# Mutating a nanobody against a glyoxalase superfamily protein

Target, a glyoxalase/bleomycin resistance protein/dioxygenase superfamily protein: MTIRRVVPDIRCDDLDGSRRFYGLLGFVEVMNLGWVTTLASPSNPTAQLTLMGEDATAAVHPDMSIEVDDVDAVYATVVAAGAEIVHPLQDEEWGVRRFFVRDPNGQVVNVVGHL

Starting nanobody, numbered sequentially along the chain: EVQLVESGGGLVQAGGSLRLSCAASGFTISNSVIYWYRQAPGKEREWVAAISNGGTTNYADSVKGRFTISRDNSKNTVYLQMNSLKPEDTAVYYCNVWDYPNVYLAKEYWGQGTQVTVSS

A model of the two together, with the target as the first chain:
């Protein structure tokens, strides 16, 4: 099992305002799919964050997304450890397999991989 | 099979121009962010330019005003127009693509590079 990426997910009521704010820090918009916008450093694309509006496919907003190469193996591990699953392990119509799990501090982690 | 093929490099006199191309196959670049990097002998790879899926461009300070990145989604190709070339621009130039086949997870691809040599 390998962690490929860790991305902060920022719930935004004002996507344009949020884009402008992170622009002051040097982020630029690299992808916009409406309810989700990816910002990244222009010189270092691995330095990225996601601005999220409402996700109709989930009841709970994640605080971060962790891309892993084997979502099912991670799921089995965290369930065996008794972790709280807050979004079921499933395929999403937009091309990922994911689940959400709550950490000991109440943060919601989106564990996700490509289909 | 995904491939990125750079072309257009070569030998040029200082003050001259070259246009590099990066042709993609196996995916479409319409939802991709594309970067150009370069690496001179004995130096670390450095970022040159970037273009977002919406066409927004960004440049390293060393090339601003001389280089222009562009994309033609209908040809699945990205370009780097290099004007007013200097000997210090001599390097292997690499195309780097971050493709978003889904909402927010990217797949990263690299080309093999094309040599640019600027003689004084």
């Amino acid at each position: 099992m390998t962690i490929r990426r860790v991305v902060p997910d920022i719930r935004c009521d004002d996507l344009d305002g949020s884009r402008r704010f992170y622009g002051l820090l040097g982020f630029v918009e690299v992808m916009n799919l409406g309810w989700v916008t990816t910002l990244a450093s222009p010189s270092n694309p691995t330095a990225q964050l996601t601005l999220m509006g409402e996700d109709a496919t989930a009841a709970v907003h994640p605080d971060m997304s962790i891309e892993v190469d084997d979502v099912d193996a991670v799921y089995a591990t965290v369930v065996a450890a008794g972790a709280e699953i807050v979004h079921p392990l499933q395929d999403e119509e937009w091309g990922v397999r994911r689940f959400f799990v709550r950490d000991p501090n109440g943060q919601v982690v989106n564990v996700v991989g490509h289909l | 099979e995904v491939q990125l093929v750079e072309s257009g490099g070569g030998l040029v006199q200082a003050g001259g121009s070259l246009r590099l191309s990066c042709a993609a196959s196996g995916f479409t670049i319409s939802n991709s962010v594309i970067y150009w990097y370069r690496q001179a002998p004995g130096k670390e790879r450095e970022w040159v330019a970037a273009i977002s899926n919406g066409g927004t461009t960004n440049y390293a300070d060393s090339v601003k005003g001389r280089f222009t990145i562009s994309r033609d989604n209908s040809k699945n190709t990205v370009y780097l127009q290099m004007n007013s070339l200097k000997p210090e621009d001599t390097a292997v130039y690499y195309c780097n693509v971050w493709d978003y086949p889904n909402v927010y997870l990217a797949k990263e691809y690299w080309g093999q590079g094309t040599q640019v040599t600027v003689s004084s």

Nothing here was measured: all structures and binding effects are computed predictions.

## 1. S52A/W98T

After S52A/W98T, the predicted interface is plausibly less stable than the starting one. Originally, binder S52 in CDR2 rests against target V30, and W98 in CDR3 covers target P45 and T46. Alanine removes a hydroxyl, and threonine gives up a broad aromatic face. The candidate has no reliable pose, so we cannot tell which loss matters.

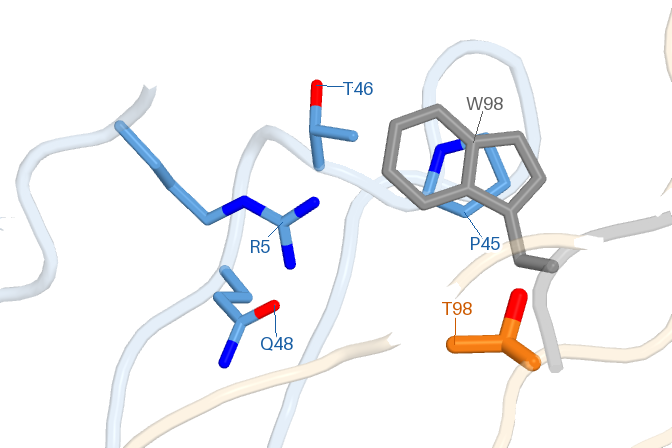
W98T near target R5, P45, T46 and Q48, with the old side chain gray, the new one orange and target residues blue. Only one of the repeated predictions is pictured each time, with dashes for its possible hydrogen bonds; the discussion ignores those that don't recur across predictions.

## 2. Y35L/Y104W

Benchmarked against the current lead, still the starting nanobody, Y35L/Y104W ranks lower for predicted binding. Binder Y35 in CDR1 lies against target P45, a favorable pairing of aromatic ring and proline, while Y104 in CDR3 meets target M52. Leucine loses the flat face and tryptophan needs more room. Either could hurt, but the placement is too uncertain to say.

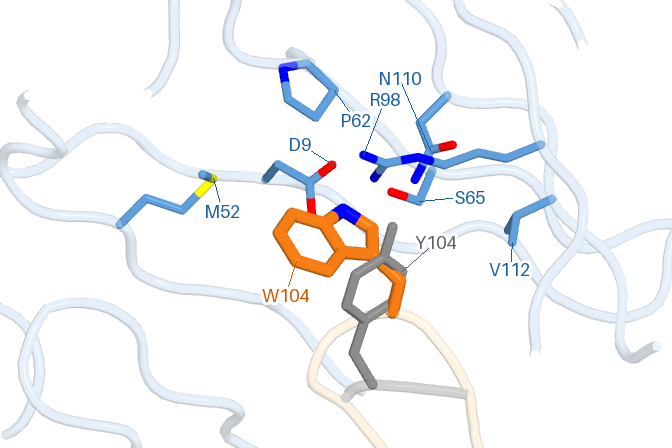
Y104W with target M52, S65, N110 and V112.

## 3. N58Y/K107E

Compared with the current lead, the binder carrying N58Y/K107E shows a predicted gain in affinity. In CDR2, Y58 keeps the asparagine's contact with target V28 and adds a hydrogen bond to the target E29 backbone. In CDR3, K107 only leaned on target H114, whereas E107 hydrogen-bonds to it and forms a salt bridge with target R4, though it also approaches the like-charged E67.

Neighboring contacts shift too: binder Y100 gains a hydrogen bond to target Q48, and the backbone bond to target R5 passes from binder A106 to Y104. Either mutation could be responsible, and both are carried forward.

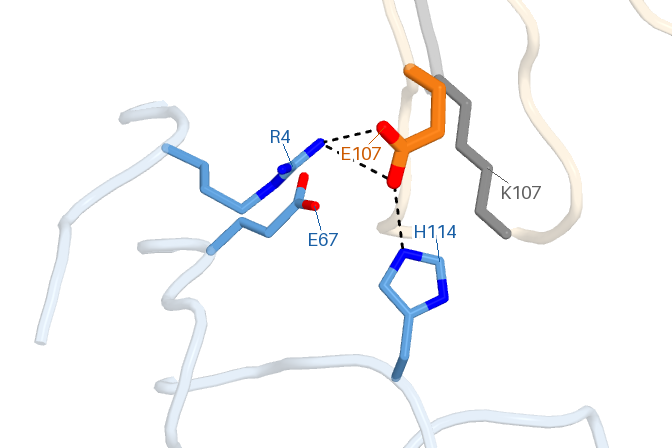
K107E with target R4, E67 and H114.

## 4. S52L/L105G

For S52L/L105G, the model expects binding to fall sharply. Binder L105 in CDR3 nestles among target E67, V96, G113 and H114, whereas glycine only grazes R5 and H114. Removing the side chain probably leaves a gap and loosens the loop. Meanwhile, binder L52 meets target V28 instead of V30, and neighboring N53 loses its hold on target V30 and M31, so both loops suffer.

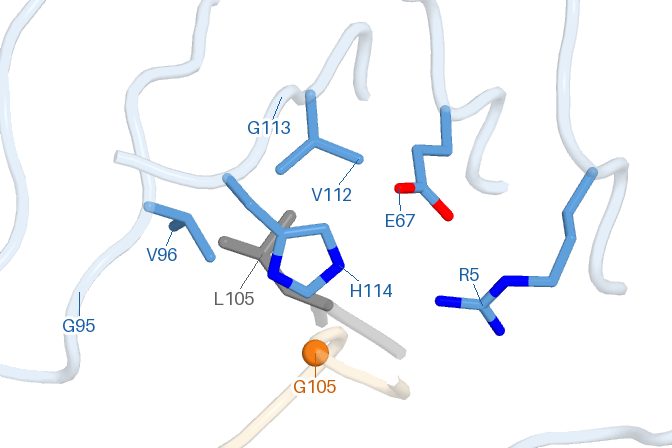
L105G with target E67, V96, V112, G113 and H114.

## 5. N102F/Y104Q

With N102F/Y104Q, predicted binding comes out weaker than for the current lead. In CDR3, N102 hydrogen-bonds to the target G95 backbone and touches V96, while phenylalanine only rests on G95. Binder Q104 keeps the backbone bond to target R5 and adds a hydrogen bond to N110, but loses the tyrosine's packing against target M52, S65, W94 and V112. A polar contact may be poor compensation for that ring.

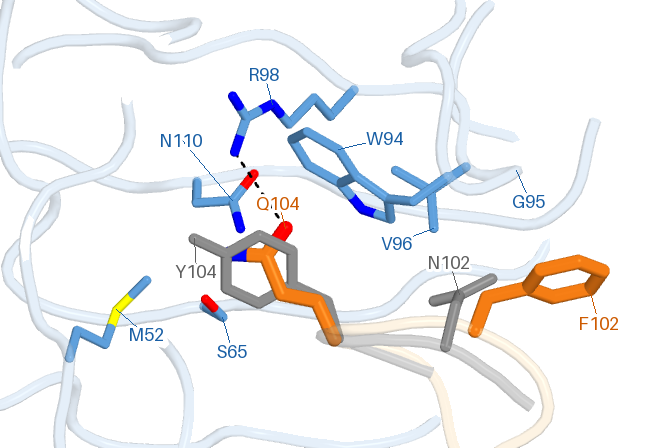
Y104Q and N102F with target M52, W94, G95, V96 and N110.

## 6. Y58L/N102T

The modelled interface after Y58L/N102T is plausibly less stable than the current lead's. Binder L58 has no hydroxyl to offer the target E29 backbone, and it leaves V28 for P42. Binder T102 bonds to the backbone of target W94 rather than G95 and lets go of V96. Binder N53 also disengages from target V30 and M31, suggesting a wider disturbance of CDR2.

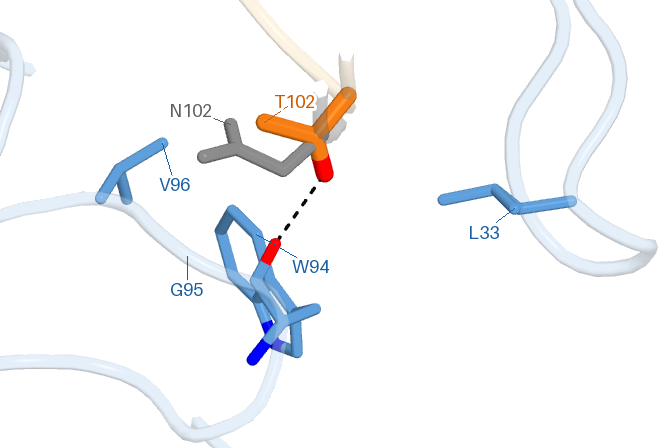
N102T with target L33, W94, G95 and V96.

## 7. N102V/Y104F

Set against the current lead, N102V/Y104F ranks higher for predicted binding. Binder V102 trades a hydrogen bond for packing across target W94, G95 and V96. Binder F104 retains the backbone bond to target R5 and the contacts with M52, W94 and V112, exchanging S65 for W35. Elsewhere, framework Y37 gains a hydrogen bond to the target P42 backbone.

Both mutations remove polar groups, which plausibly suits a greasy surface where burying them costs hydration. The pair joins the lead.

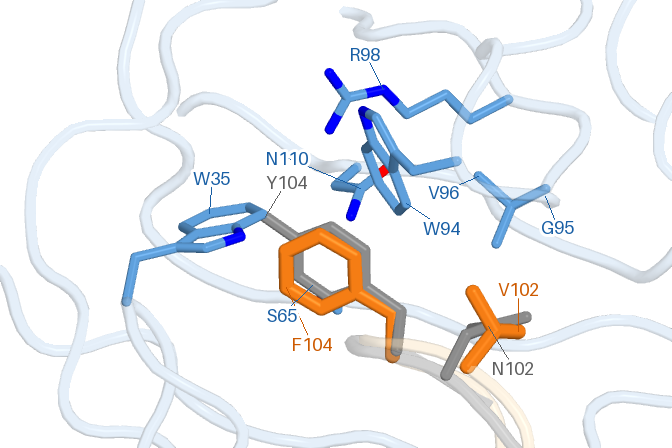
Y104F and N102V with target W35, S65, W94, G95 and V96.

## 8. V103I/F104L

Relative to the current lead, the binder carrying V103I/F104L shows a large predicted loss of affinity. In CDR3, V103 touches target L33, W35, V36 and W94, but isoleucine retains only V36. Binder L104 keeps its backbone bond to target R5, yet leaves the phenylalanine's site for V7 and S65. Both replacements are hydrophobic, so shape seems to matter as well as greasiness.

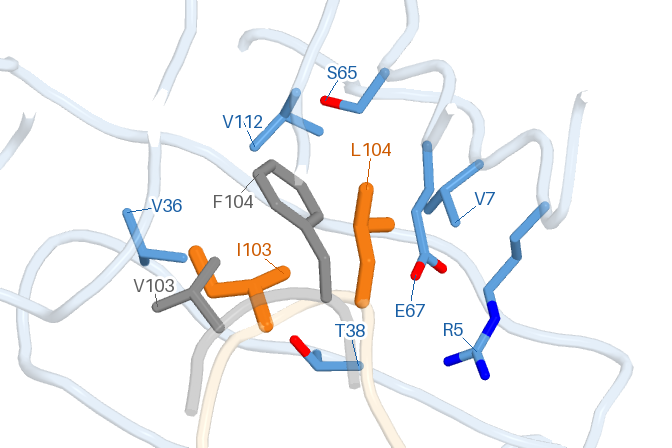
F104L and V103I with target R5, V7, V36 and S65, the old binder laid onto the new pose.

## 9. V33A/T56S/V103P

For V33A/T56S/V103P, the model expects binding to rise over the current lead. Binder A33 in CDR1 still touches target V30, and position 56 in CDR2 makes no lasting contact as threonine or serine. Binder P103 keeps the valine's partners, target L33, W35, V36 and W94, while V102 slips off W94.

The contacts do not explain the gain. Proline may stiffen CDR3 in a useful shape, but its effect is not isolated. All three mutations are retained.

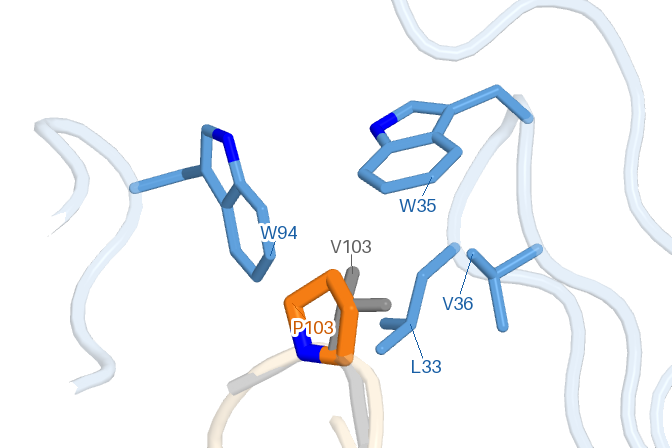
V103P with target L33, W35, V36 and W94.

## 10. S52D/P103R

With S52D/P103R, predicted binding comes out far weaker than for the current lead. Binder S52 faces target V30, and P103 sits in the hydrophobic patch around target W35 and W94. Charged groups are costly to bury in such places. That is a likely explanation, though no trustworthy pose emerges to support it.

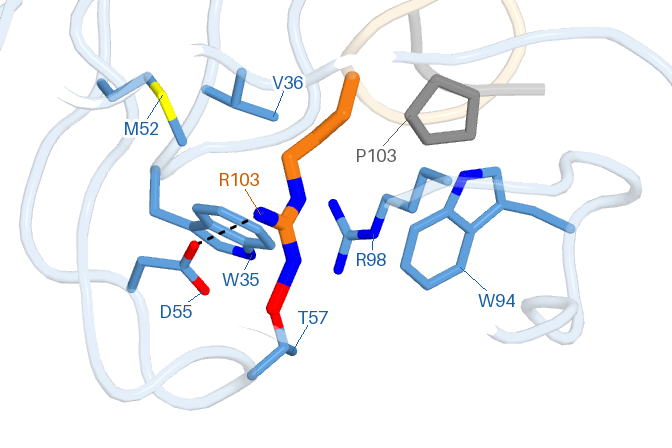
P103R with target W35, V36, M52, D55 and W94.

## 11. N53M/A106D

After N53M/A106D, the predicted interface is plausibly less stable than the current lead's. Binder M53 preserves the main-chain bond to target V30 and packs along M31, N32 and L33, but loses the asparagine's hydrogen bond to the N32 backbone.

In CDR3, D106 forms a salt bridge with target R5, yet lies near E67 and lacks the alanine's backbone bonds to R4 and E67. Binder E107 also loses its salt bridge with target R4, so the new ion pair appears to come at the expense of existing interactions.

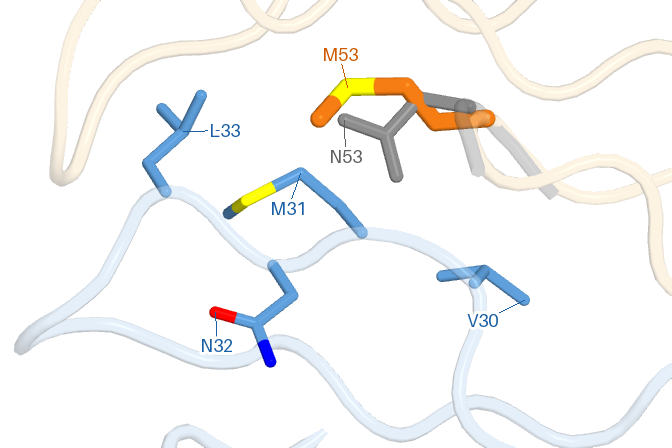
N53M with target V30, M31, N32 and L33.

## 12. S32V/N96Q/Y100Q

Benchmarked against the current lead, S32V/N96Q/Y100Q ranks far lower for predicted binding. Binder S32 in CDR1 and N96 at the base of CDR3 only brush target M31 and P45, respectively. Binder Y100 does more, packing against target M31 and T38 and hydrogen-bonding to Q48. Losing its ring is the obvious suspect, but the candidate has no dependable pose, and the other mutations could disturb the loops.

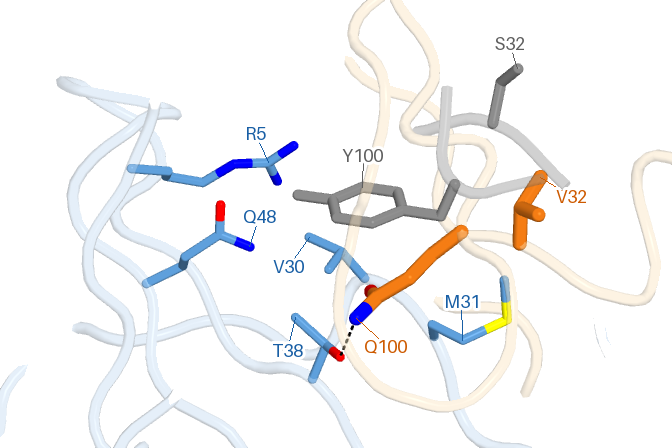
Y100Q and S32V with target V30, M31, T38 and Q48.

## 13. N96R/P103F

Compared with the current lead, the binder carrying N96R/P103F shows a steep predicted loss of affinity. Binder position 96 remains at the fringe of target P45. Binder F103 abandons the proline's packing on target L33, W35, V36 and W94, reaching M52 and making a backbone bond to W94 instead. Binder Y37 and Y100 lose their hydrogen bonds to target P42 and Q48. The larger ring probably does not fit the proline's niche.

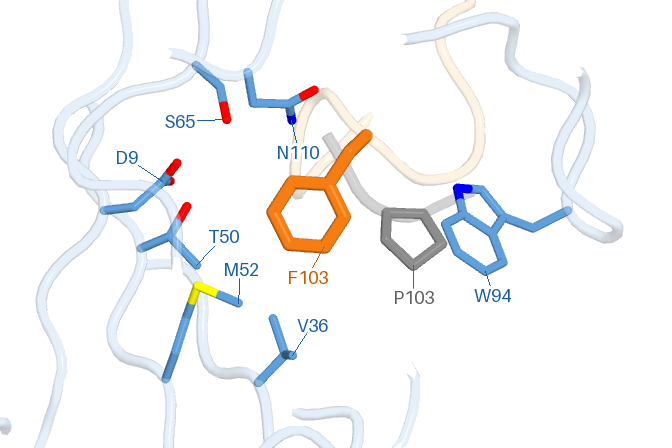
P103F with target V36, T50, M52 and W94.

## 14. N31K/Y35V/S52W

For N31K/Y35V/S52W, the model expects binding to fall below the current lead. In CDR1, K31 loses the asparagine's contact with target L33, and V35 scarcely reaches target P42 and P45, which the tyrosine covered. Binder W52 spreads beyond target V30 onto A40, S41 and P42, but binder A33 and Y37 lose their contacts with V30 and P42. The tryptophan's extra surface apparently cannot offset these losses.

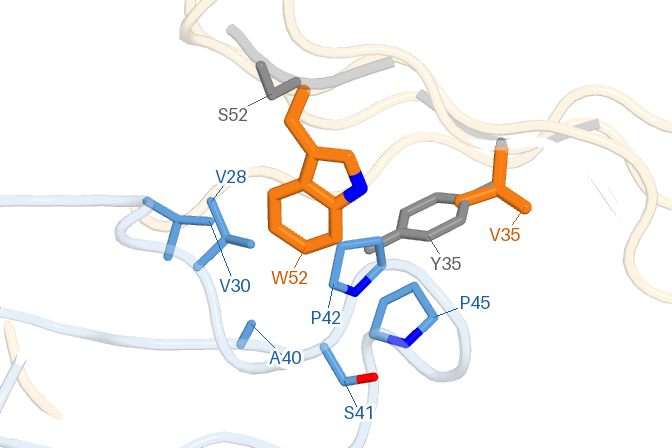
S52W and Y35V with target V30, A40, S41, P42 and P45, the old binder laid onto the new pose.

## 15. Y35R/Y58K/N96R

With Y35R/Y58K/N96R, predicted binding comes out much weaker than for the current lead. The mutations remove binder Y35 from target P42 and P45, remove Y58 from target V28 and E29, and put a charge at position 96, near target P45. Flexible cations are probably poor substitutes for rings on this largely nonpolar surface, although no credible pose is available to show it.

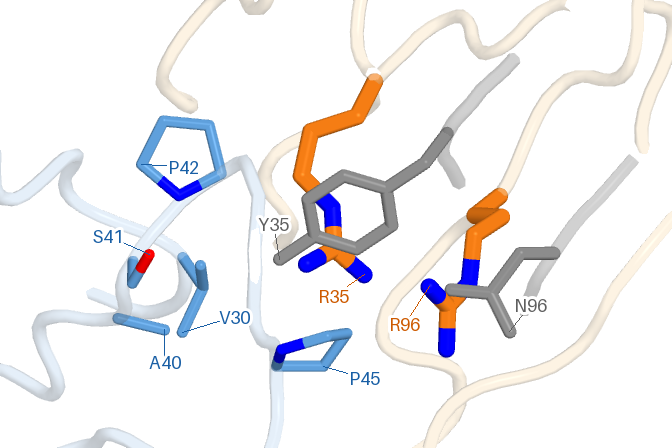
Y35R and N96R with target V30, A40, P42 and P45.

## 16. P103Y/F104L

The modelled interface after P103Y/F104L is plausibly far less stable than the current lead's. Binder Y103 keeps target W35 and W94 and reaches M52, but loses L33 and V36. Binder L104 again turns to target V7, this time also losing the backbone bond to R5. The tyrosine now touches much of what F104 did, suggesting that a ring one position earlier cannot do the same job.

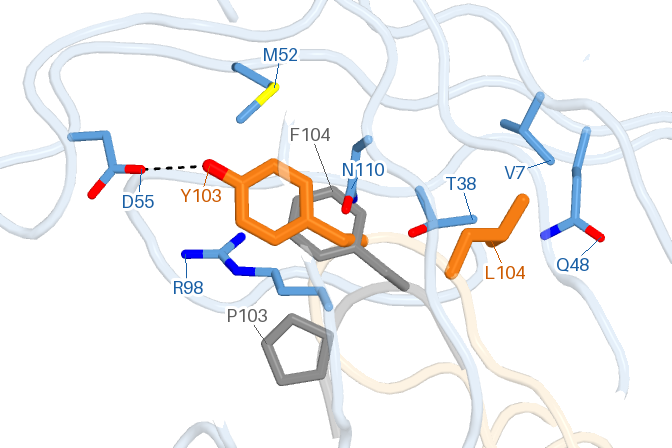
F104L and P103Y with target V7, T38, Q48 and M52.

## 17. P103N/F104R

Set against the current lead, P103N/F104R ranks far lower for predicted binding. Of the proline's partners, binder N103 keeps only target W94. Binder R104 loses the phenylalanine's packing, and its backbone bonds to target H114 instead of R5. Polar side chains seem unable to hold the loop in this hydrophobic site.

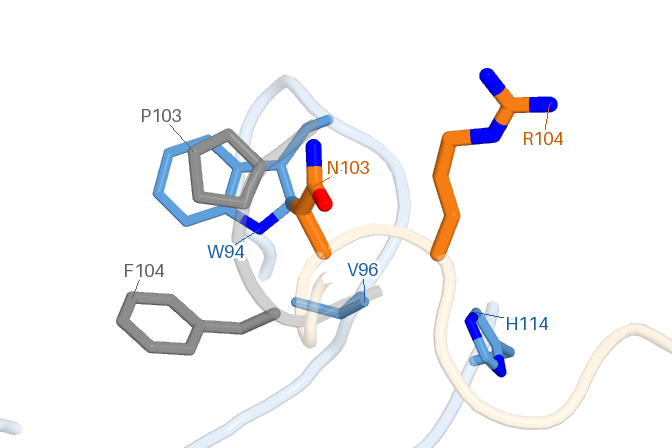
F104R and P103N with target W94, V96 and H114, the old binder laid onto the new pose.

## What the target wants

The best design is candidate 9, carrying V33A/T56S/N58Y/N102V/V103P/Y104F/K107E. Its interface is modelled with confidence, and its predicted binding is far better than the starting nanobody's.

Final sequence: EVQLVESGGGLVQAGGSLRLSCAASGFTISNSAIYWYRQAPGKEREWVAAISNGGSTYYADSVKGRFTISRDNSKNTVYLQMNSLKPEDTAVYYCNVWDYPVPFLAEEYWGQGTQVTVSS

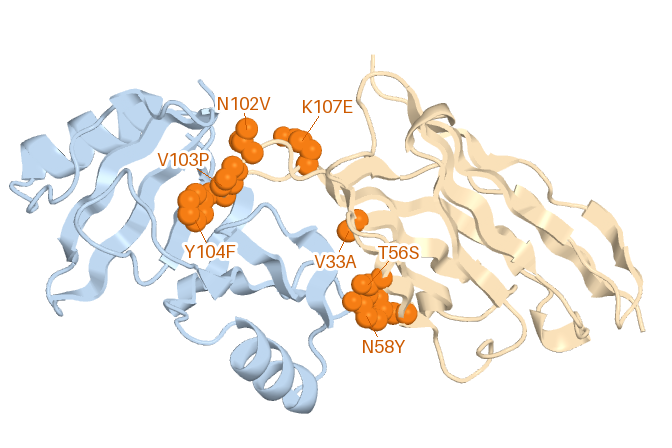
The final complex, with the target pale blue, the binder pale orange and side chains that differ from the start as orange spheres.

Every candidate combines mutations, so preferences at individual positions are inferences. Above all, the predictions favor a closely fitted, hydrophobic CDR3. That means binder valine at 102 against target G95 and V96, compact proline or valine at 103 against L33, W35, V36 and W94, phenylalanine at 104 against W35, M52, W94 and V112, and leucine at 105 beside V96 and H114. Next along the binder, A106 supplies backbone hydrogen bonds and E107 pairs with target R4.

Around this core, the predictions favor aromatic binder residues: Y35 and W98 on the target's P42–T46 loop, Y58 at target V28 and E29, and Y100 at target M31, T38 and Q48. In CDR2, they favor keeping the small S52 against target V30 and the hydrogen-bonding N53 beside it.

They disfavor larger or polar side chains at binder position 103, loss of the ring at 104, glycine at 105, and charges facing the target's nonpolar patches. A new salt bridge or extra packing is not expected to help when it displaces contacts that already fit.